The target is uracil phosphoribosyltransferase from Bacteroidota.

Target sequence: MVINLSEGHSLVSNWVAELRDTEIQKDRMRFRRNLERIGEVAAYEISKILPAVDREVTTALGTANAQVLAEQPVLTTILRAGLPLHQGLLNYFDQADCAFVSAYRKHHPDGSFEIALEYYSSPDIEDRILILSDPMLATGASLVKRRSGLRYQNPELAEIIGSVLK

Starting nanobody, numbered sequentially along the chain: EVQLVESGGGVVQPGGSLRLSCAASGSYFRIYMMAWYRQAPGKQRELVALIISSGSTGSADSVKGRFTISRVNAKDTVYLQMNSLRPEDTALYYCYMEAVVGSQEIEYWGQGTLVTVSS

In silico complex, binder last:
């Protein structure tokens, strides 16, 4: 499933326009802040499609039921360009574990190369819901669902996997 | 202006421990990430551990469980606690920082501190 936050009218449209503007994008602090803002909005929208459970809450007016997240996702980002988006997600998924991915060229003796990944994670991401921050797609929300037993692969930077599986 | 000052390297026996430190000093800047990299002879420089502004950390699989990166509150100092050291951990260890100074993103590297693990 792919959710495009820049579809329709919103403040996200303003921030995307600034990211694309050839003069405004020269301000790298503002560029990072706009990416962070997009990450914060993405966290809100993604939370709506994550699994939830009922929980009783004692209020001043009595007992009420609330739906809360069943589990925290793992916030995953591609180093280093993805860090501003990642920060935005983390500002709201503030109990989430983090994982980081570095991509590099692995050269072979015959002169060819392959793209290899090394990742840096908190323990145990098996069977966890992953949210991947990809700055190449900063104009839209990115959501990645990891299937059980699958590991990170980054064969192409142009793909978004916008699905929620457990 | 901005300087990364590393310390704590040395020679240690297998199974031993070392604690590297890196202090950032200089002008006005906002730090987004600090990290430790290492480079063994004949190999490419590799990321060992990182810490981002929120305090979240990551470590390479080769050192997970043995190395811990940490940061002192309100100081621009990071540490790498290295336990259960192995000969393959022998390398020149570099402190790294990504920061914004003014409106520009800038990467800073330390000069490196040598860690040698041998009997």
């Amino acid at each position: 499933m792919v959710i495009n936050l820049s579809e329709g009218h919103s403040l996200v449209s303003n921030w995307v326009a600034e990211l694309r503007d050839t003069e405004i994008q020269k301000d790298r602090m503002r560029f990072r802040r706009n990416l962070e803002r997009i990450g914060e909005v993405a966290a809100y929208e993604i939370s709506k499609i994550l699994p939830a459970v009922d929980r009783e809450v004692t209020t001043a007016l009595g007992t009420a039921n609330a739906q809360v997240l069943a589990e925290q996702p793992v916030l995953t980002t591609i180093l280093r360009a993805g860090l501003p988006l990642h920060q935005g997600l983390l500002n709201y998924f503030d109990q989430a574990d983090c994982a980081f991915v570095s991509a590099y060229r692995k050269h072979h003796p015959d002169g060819s190369f392959e793209i290899a990944l090394e990742y840096y994670s908190s323990p145990d991401i098996e069977d966890r819901i992953l949210i991947l921050s990809d700055p190449m797609l900063a104009t839209g929300a990115s959501l990645v669902k990891r299937r059980s037993g699958l590991r990170y692969q980054n064969p192409e930077l142009a793909e978004i996997i916008g699905s929620v599986l457990k | 202006e901005v300087q990364l000052v590393e310390s704590g390297g040395g020679v240690v026996q297998p199974g031993g421990s070392l604690r590297l430190s890196c202090a950032a000093s200089g002008s006005y800047f906002r730090i987004y990430m600090m990290a430790w990299y290492r480079q063994a002879p004949g190999k490419q420089r590799e990321l060992v551990a990182l810490i981002i502004s929120s305090g979240s950390t990551g470590s390479a699989d080769s050192v997970k469980g043995r190395f811990t990166i940490s940061r002192v509150n309100a100081k621009d100092t990071v540490y790498l606690q290295m336990n259960s050291l192995r000969p393959e951990d022998t390398a020149l260890y570099y402190c790294y920082m990504e920061a914004v100074v003014g409106s520009q993103e800038i990467e800073y590297w330390g000069q490196g501190t040598l860690v040698t693990v041998s009997s």

All structures and effects described here are computed, and none has been confirmed by experiment.

The first candidate, Y32H+I52L+T57S, is strongly disfavored by the calculation relative to the starting nanobody, which remains the parent. In that parent, Tyr32 of CDR1 rests against the target's Arg32, while in CDR2 Ile52 lies on the target's Phe100 and Thr57 only grazes it. The candidate cannot be placed reliably on the target, so its contacts are unknown and no single mutation can be blamed.

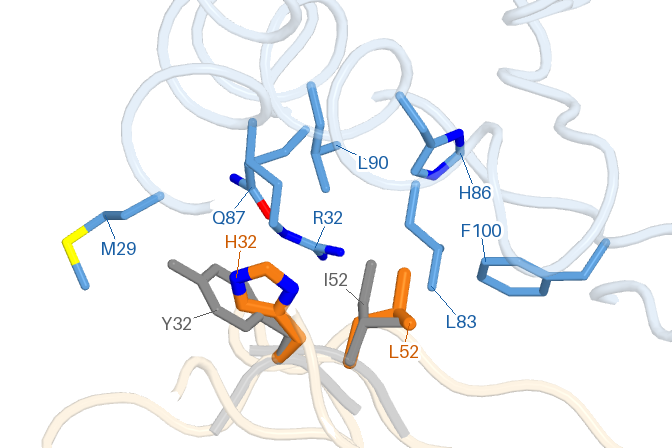
Y32H and I52L overlaid on the parent's pose near the target's Arg32 and Phe100, with old side chains gray, new ones orange and target residues blue. Only one of the repeated predictions is pictured each time, with dashes for its possible hydrogen bonds; the discussion ignores those that don't recur across predictions.

With I52Y+G58L+E105Q, predicted affinity decreases sharply. The binder's Gly58 lies at the edge of the target's Phe100 and Tyr120, and Glu105 of CDR3 forms salt bridges with the target's Arg28 and Arg32. No dependable complex emerges, but added bulk in CDR2 and the loss of a negative charge are both plausible causes.

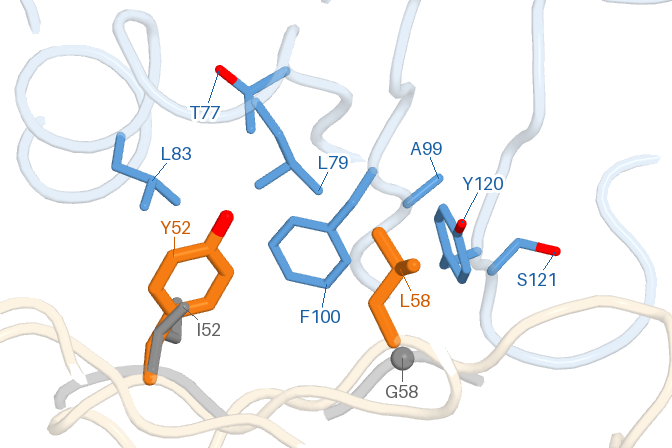
I52Y and G58L overlaid on the parent's pose near the target's Leu79, Phe100 and Tyr120.

L50Y+T57A is computed to be very unfavorable. Leu50 of CDR2 normally sits against a hydrophobic patch formed by the target's Leu79, Phe100 and Tyr120. A rigid tyrosine ring may not fit there, although the binding mode is uncertain and the shortening of the binder's Thr57 could also matter.

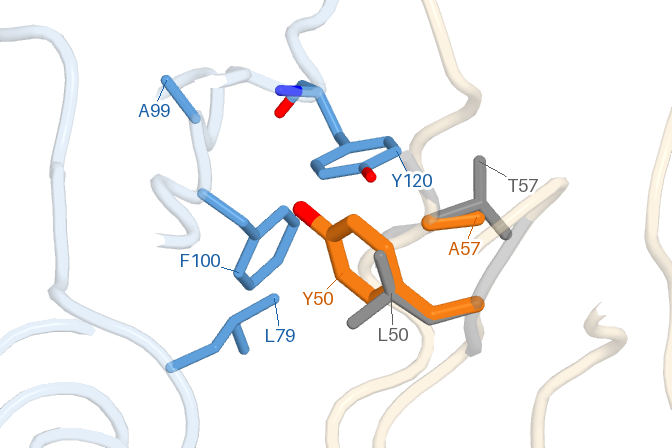
L50Y and T57A overlaid on the parent's pose near the target's Leu79, Phe100 and Tyr120.

The modelled interaction gets much weaker with G58A+S59T+E105I. The binder's Gly58 and Ser59 run lightly along the target's strand around Tyr120, where even small additions might disturb the backbone. Isoleucine at binder position 105 also cannot pair with the target's arginines. Without a reliable complex, these explanations cannot be separated.

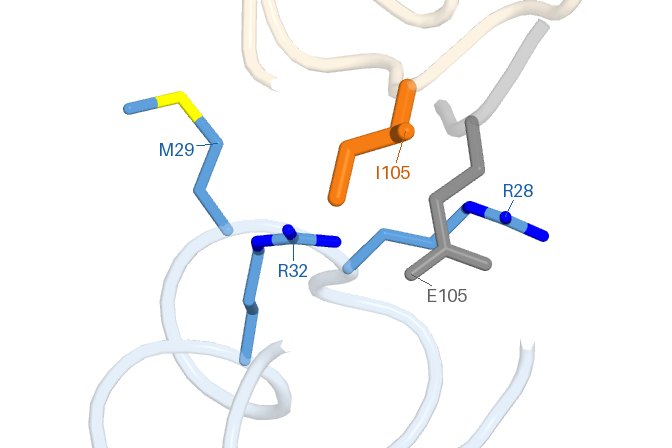
E105I near the target's Arg28, Met29 and Arg32.

For S53T+G58Q+E105V, the calculation again gives a large loss and no settled binding mode. Ser53 of CDR2 hydrogen-bonds to the target's Gln87 in the parent, and threonine keeps the hydroxyl needed for such a bond. Suspicion therefore falls more on the binder's loss of Gly58 and of the charge at position 105.

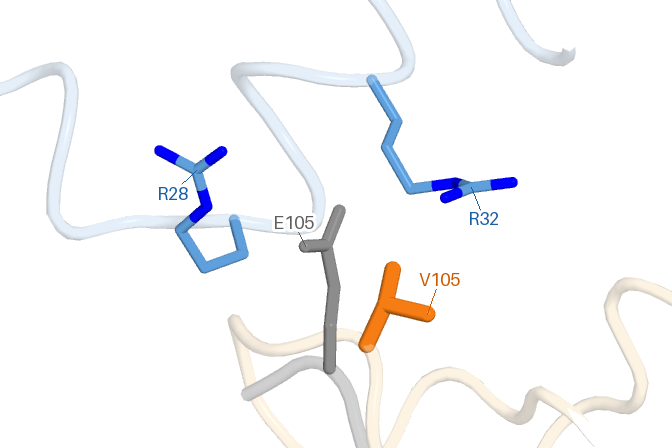
E105V overlaid on the parent's pose near the target's Arg28 and Arg32.

Y32L+S103N leaves predicted affinity essentially unchanged, and the parent is kept. The binder's Leu32 meets the target's Arg32 as the tyrosine did, suggesting that a ring is unnecessary. In CDR3, Ser103 contacts the target's Asp27 and shares a backbone hydrogen bond with Arg28, whereas Asn103 only skims this region. Elsewhere the binder gains a backbone hydrogen bond from Ser59 to the target's Ser121 but loses those from Leu47 to Tyr120 and from Ser53 to Gln87, so gains and losses may cancel.

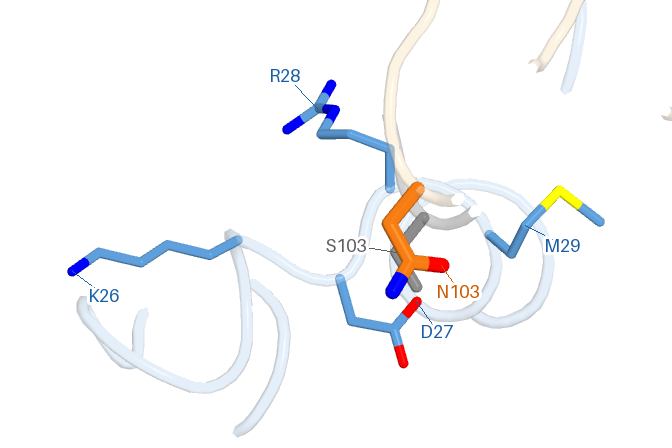
S103N near the target's Lys26, Asp27, Arg28 and Met29.

Y32N+L50V+S53K is heavily disfavored by the calculation. It shortens the binder side chains facing the target's Arg32 and the Leu79 patch, and replaces the small partner of the target's Gln87 with a long, charged one. Reduced nonpolar contact is a reasonable guess, but the predicted complex is too uncertain to confirm it.

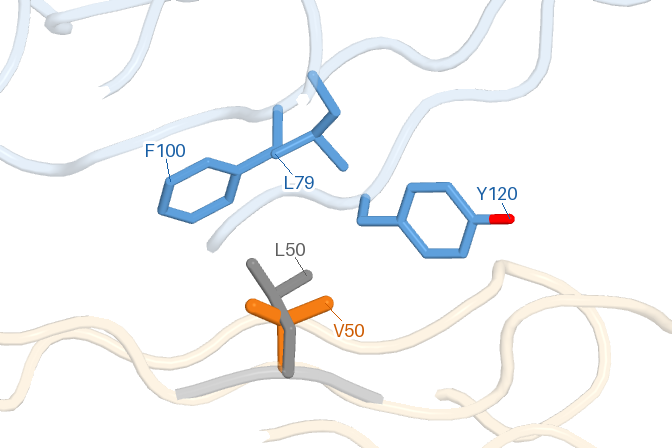
L50V overlaid on the parent's pose near the target's Leu79, Phe100 and Tyr120.

Predicted affinity decreases steeply with S54K+G58K. In the parent's CDR2, Ser54 touches the target's Leu90, and Gly58 lies beside its Phe100 and Tyr120. These largely nonpolar neighbours offer little to compensate for confining a lysine's charge, which may be why no convincing complex is found.

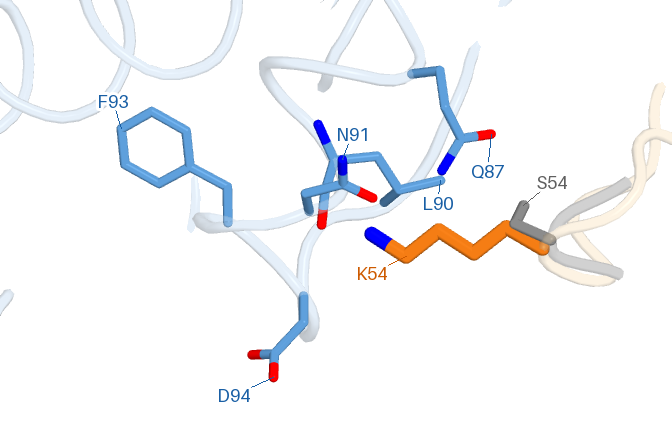
S54K overlaid on the parent's pose near the target's Gln87, Leu90 and Asp94.

G58I+E98D makes the modelled interaction far weaker and leaves its geometry unresolved. Glu98 of CDR3 forms a salt bridge with the target's Arg32, and aspartate retains the charge with less reach. Isoleucine at binder position 58 is the more drastic change, putting a branched side chain where there was none, though either mutation could contribute.

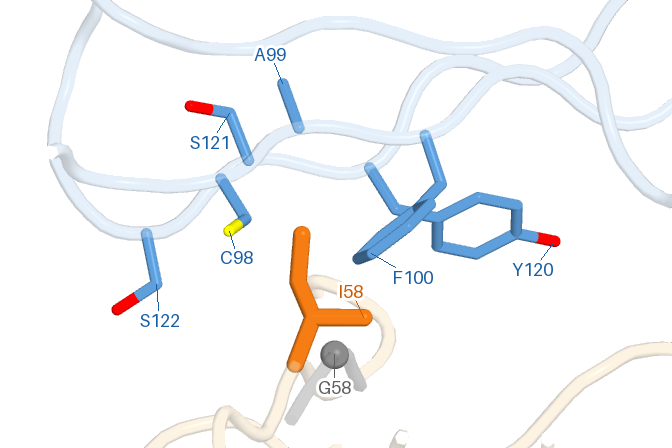
G58I near the target's Phe100, Tyr120 and Ser121.

The single mutation S56P is favored by the calculation, and this candidate becomes the parent. Ser56 of CDR2 contacts the target's Cys98, and proline keeps that contact while also reaching Leu90. Its nonpolar ring probably suits this surface better than a hydroxyl and may stiffen the loop. The hydrogen bond to the target's Gln87 passes from the binder's Ser53 to Ser54.

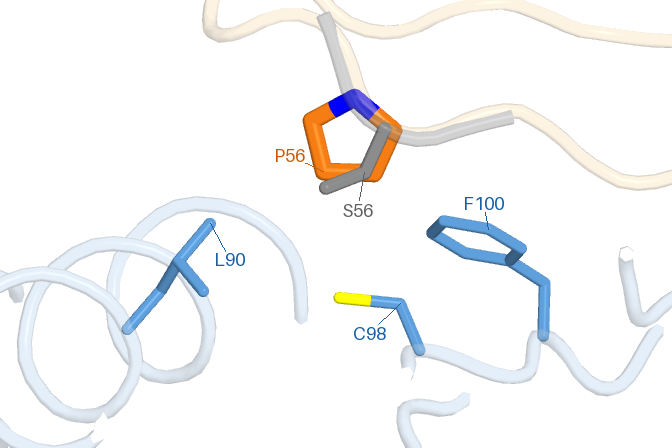
S56P near the target's Leu90, Cys98 and Phe100.

On this new parent, T57Y is computed to be highly unfavorable. The binder's Thr57 makes only glancing contact with the target's Phe100 and Ser122, yet this mutation alone leaves the complex poorly defined. Such slight contacts do not explain the loss, although a large ring might crowd the interface or reshape CDR2.

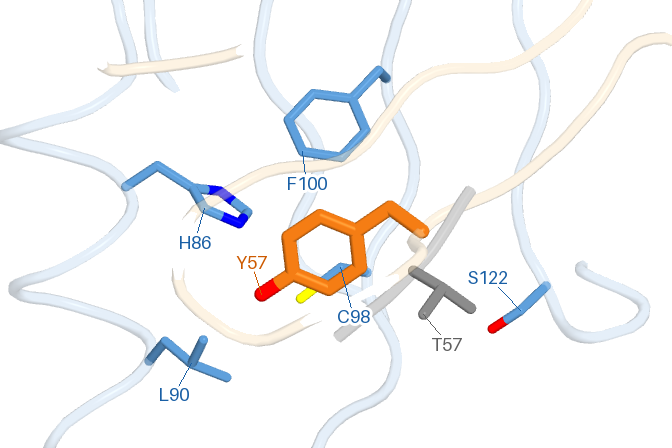
T57Y near the target's Leu90, Phe100 and Ser122.

G58I+Y96D brings a large decrease in predicted affinity, with no trustworthy placement of the binder. Tyr96 of CDR3 lies against the target's Arg80 and hydrogen-bonds to it, and aspartate, despite its complementary charge, may be too short to substitute. The binder's Gly58 is also replaced again, close to the target's Tyr120, Ser121 and Ser122, so the cause is ambiguous.

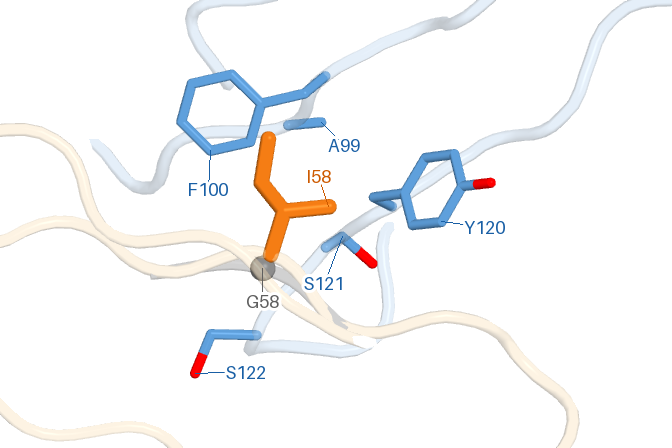
G58I overlaid on the parent's pose near the target's Phe100, Tyr120, Ser121 and Ser122.

The calculation strongly disfavors L50N+E107D. Asparagine brings a polar amide to the spot where the binder's Leu50 covers the target's Leu79, Phe100 and Tyr120. Aspartate keeps the charge with which Glu107 of CDR3 pairs with the target's Arg80. No reliable structure results, but chemistry makes the loss of leucine the likelier cause.

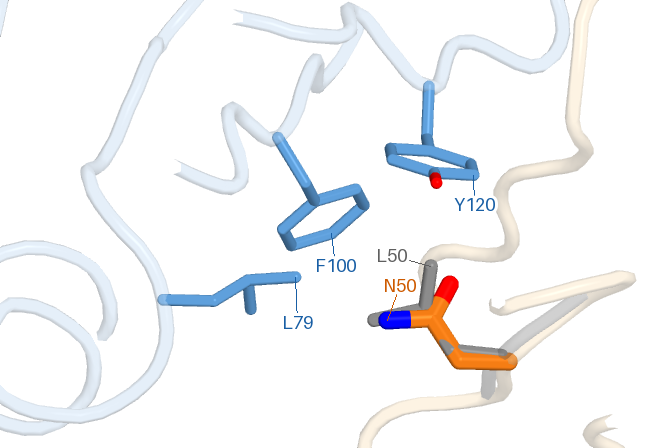
L50N overlaid on the parent's pose near the target's Leu79, Phe100 and Tyr120.

With Y32L+E98W+E107D, the modelled interaction gets stronger, and all three mutations pass into the new parent. The binder's Leu32 preserves the contact with the target's Arg32, and Asp107 preserves the salt bridge with Arg80. At binder position 98, the salt bridge to the target's Arg32 gives way to a tryptophan lying against Arg80 and Leu83. An indole ring suits both a flat guanidinium group and a leucine side chain. It appears to take over from the binder's Met33, which loses those same contacts, while Glu105 loses its salt bridge to the target's Arg28. Tryptophan is a plausible source of the gain, but this candidate does not isolate it.

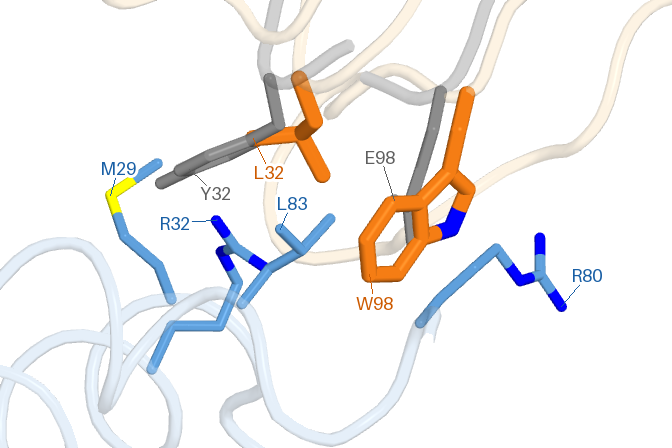
E98W and Y32L near the target's Arg32, Arg80 and Leu83.

Predicted affinity increases with S103N+Q104P, which is carried forward. In the parent, the binder's Ser103 and Gln104 merely brush the target's Arg28. Asn103 now rests against that arginine and hydrogen-bonds to the target's backbone at Lys26 and Arg28, while Pro104 stays peripheral. The binder's Glu105 regains its salt bridge to Arg28 and Met33 returns to the target's Leu83, although Leu32 leaves the target's Arg32. Since Asn103 made no such bonds in Y32L+S103N, the proline or the other intervening mutations may help to position it.

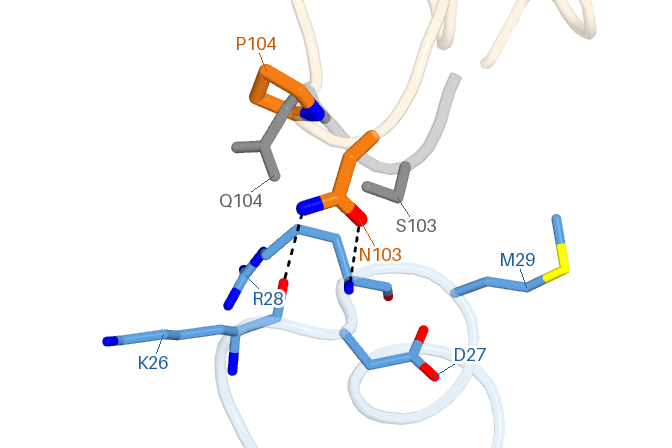
S103N and Q104P near the target's Lys26, Asp27 and Arg28.

R30I+I52V+V100M is computed to be about neutral and is not retained. Isoleucine at position 30 of CDR1 removes a positive charge near the target's Arg32 and touches Met29. The binder's Val52 contacts the target's Leu83 and Phe100, as Ile52 does. Met100 of CDR3 reaches the target's Arg28 and Met29, where valine only grazed Arg32. The changes look helpful on balance, so the contacts do not account for the lack of improvement.

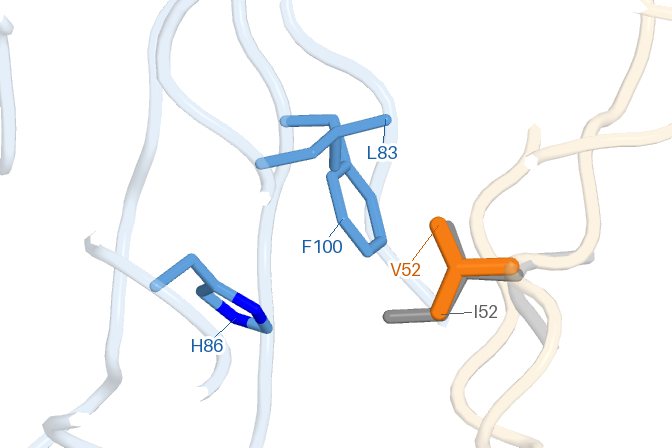
I52V near the target's Leu83, His86 and Phe100.

W98Q alone makes the modelled interaction much weaker. The binder's Gln98 scarcely reaches the target's Arg80 and loses Leu83, and a new hydrogen bond from the framework's Lys64 to the backbone of the target's Pro123 does not compensate. This isolates Trp98 as important in the present parent, probably because its broad ring covers a surface that a smaller polar side chain cannot.

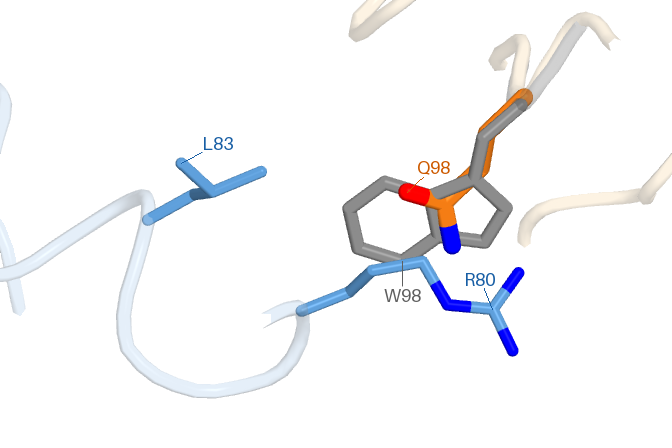
W98Q near the target's Arg80 and Leu83.

W98E+D107E, which restores the starting residues at both positions, is also markedly disfavored by the calculation. The binder's Glu107 keeps the salt bridge to the target's Arg80, but Glu98 hardly meets that arginine and does not recover its original pairing with Arg32. The binder's Met33 also loses the target's Leu83, while Val100 gains Met29. Together with W98Q, this points to the missing tryptophan as the main cause.

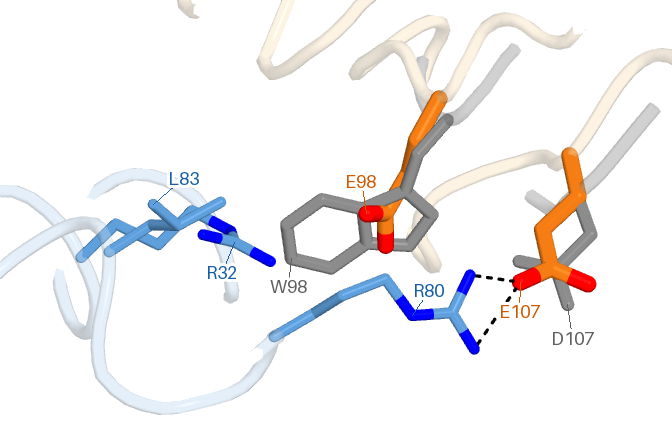
W98E and D107E near the target's Arg32, Arg80 and Leu83.

The best design overall is thus the parent carrying Y32L+S56P+E98W+S103N+Q104P+E107D. It has a confidently modelled interface and a far higher predicted affinity than the starting nanobody.

Final sequence: EVQLVESGGGVVQPGGSLRLSCAASGSYFRILMMAWYRQAPGKQRELVALIISSGPTGSADSVKGRFTISRVNAKDTVYLQMNSLRPEDTALYYCYMWAVVGNPEIDYWGQGTLVTVSS

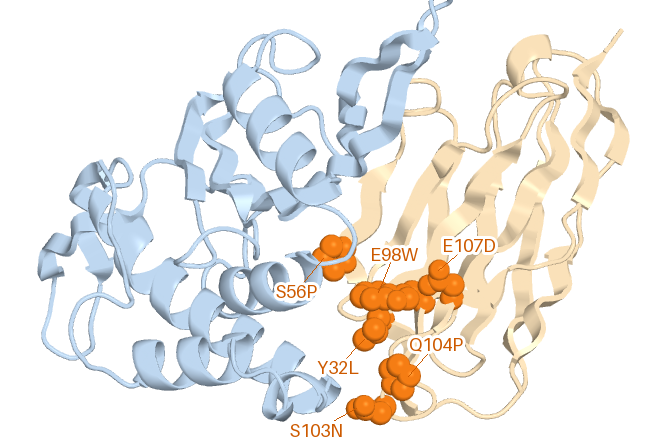
The final complex, with the target pale blue, the binder pale orange and the side chains that differ from the start as orange spheres.

For this target, the predictions favor nonpolar side chains of fitting size over the hydrophobic surface. These are the binder's Leu50 against the target's Leu79, Phe100 and Tyr120, isoleucine or valine at position 52 against Leu83 and Phe100, and Pro56 against Leu90 and Cys98. In the final design they also favor a large aromatic residue, Trp98, across the target's Arg80 and Leu83.

Around this core, the favored design offers acidic partners to the target's arginines, with Glu105 for Arg28 and Arg32 and Asp107 for Arg80. It hydrogen-bonds through Tyr96 to the target's Arg80, through Ser54 to Gln87, and through Ser59 and Lys64 to Ser121. Its Asn103, introduced together with Pro104, engages the target's backbone at Lys26 and Arg28.

The calculations argue most directly against tyrosine at binder position 57 and against exchanging Trp98 for a smaller polar residue. Every candidate that replaces the binder's Leu50, Gly58 or Glu105 is also strongly disfavored, although always in combination with other mutations, so the predictions support keeping these residues without establishing the separate worth of each.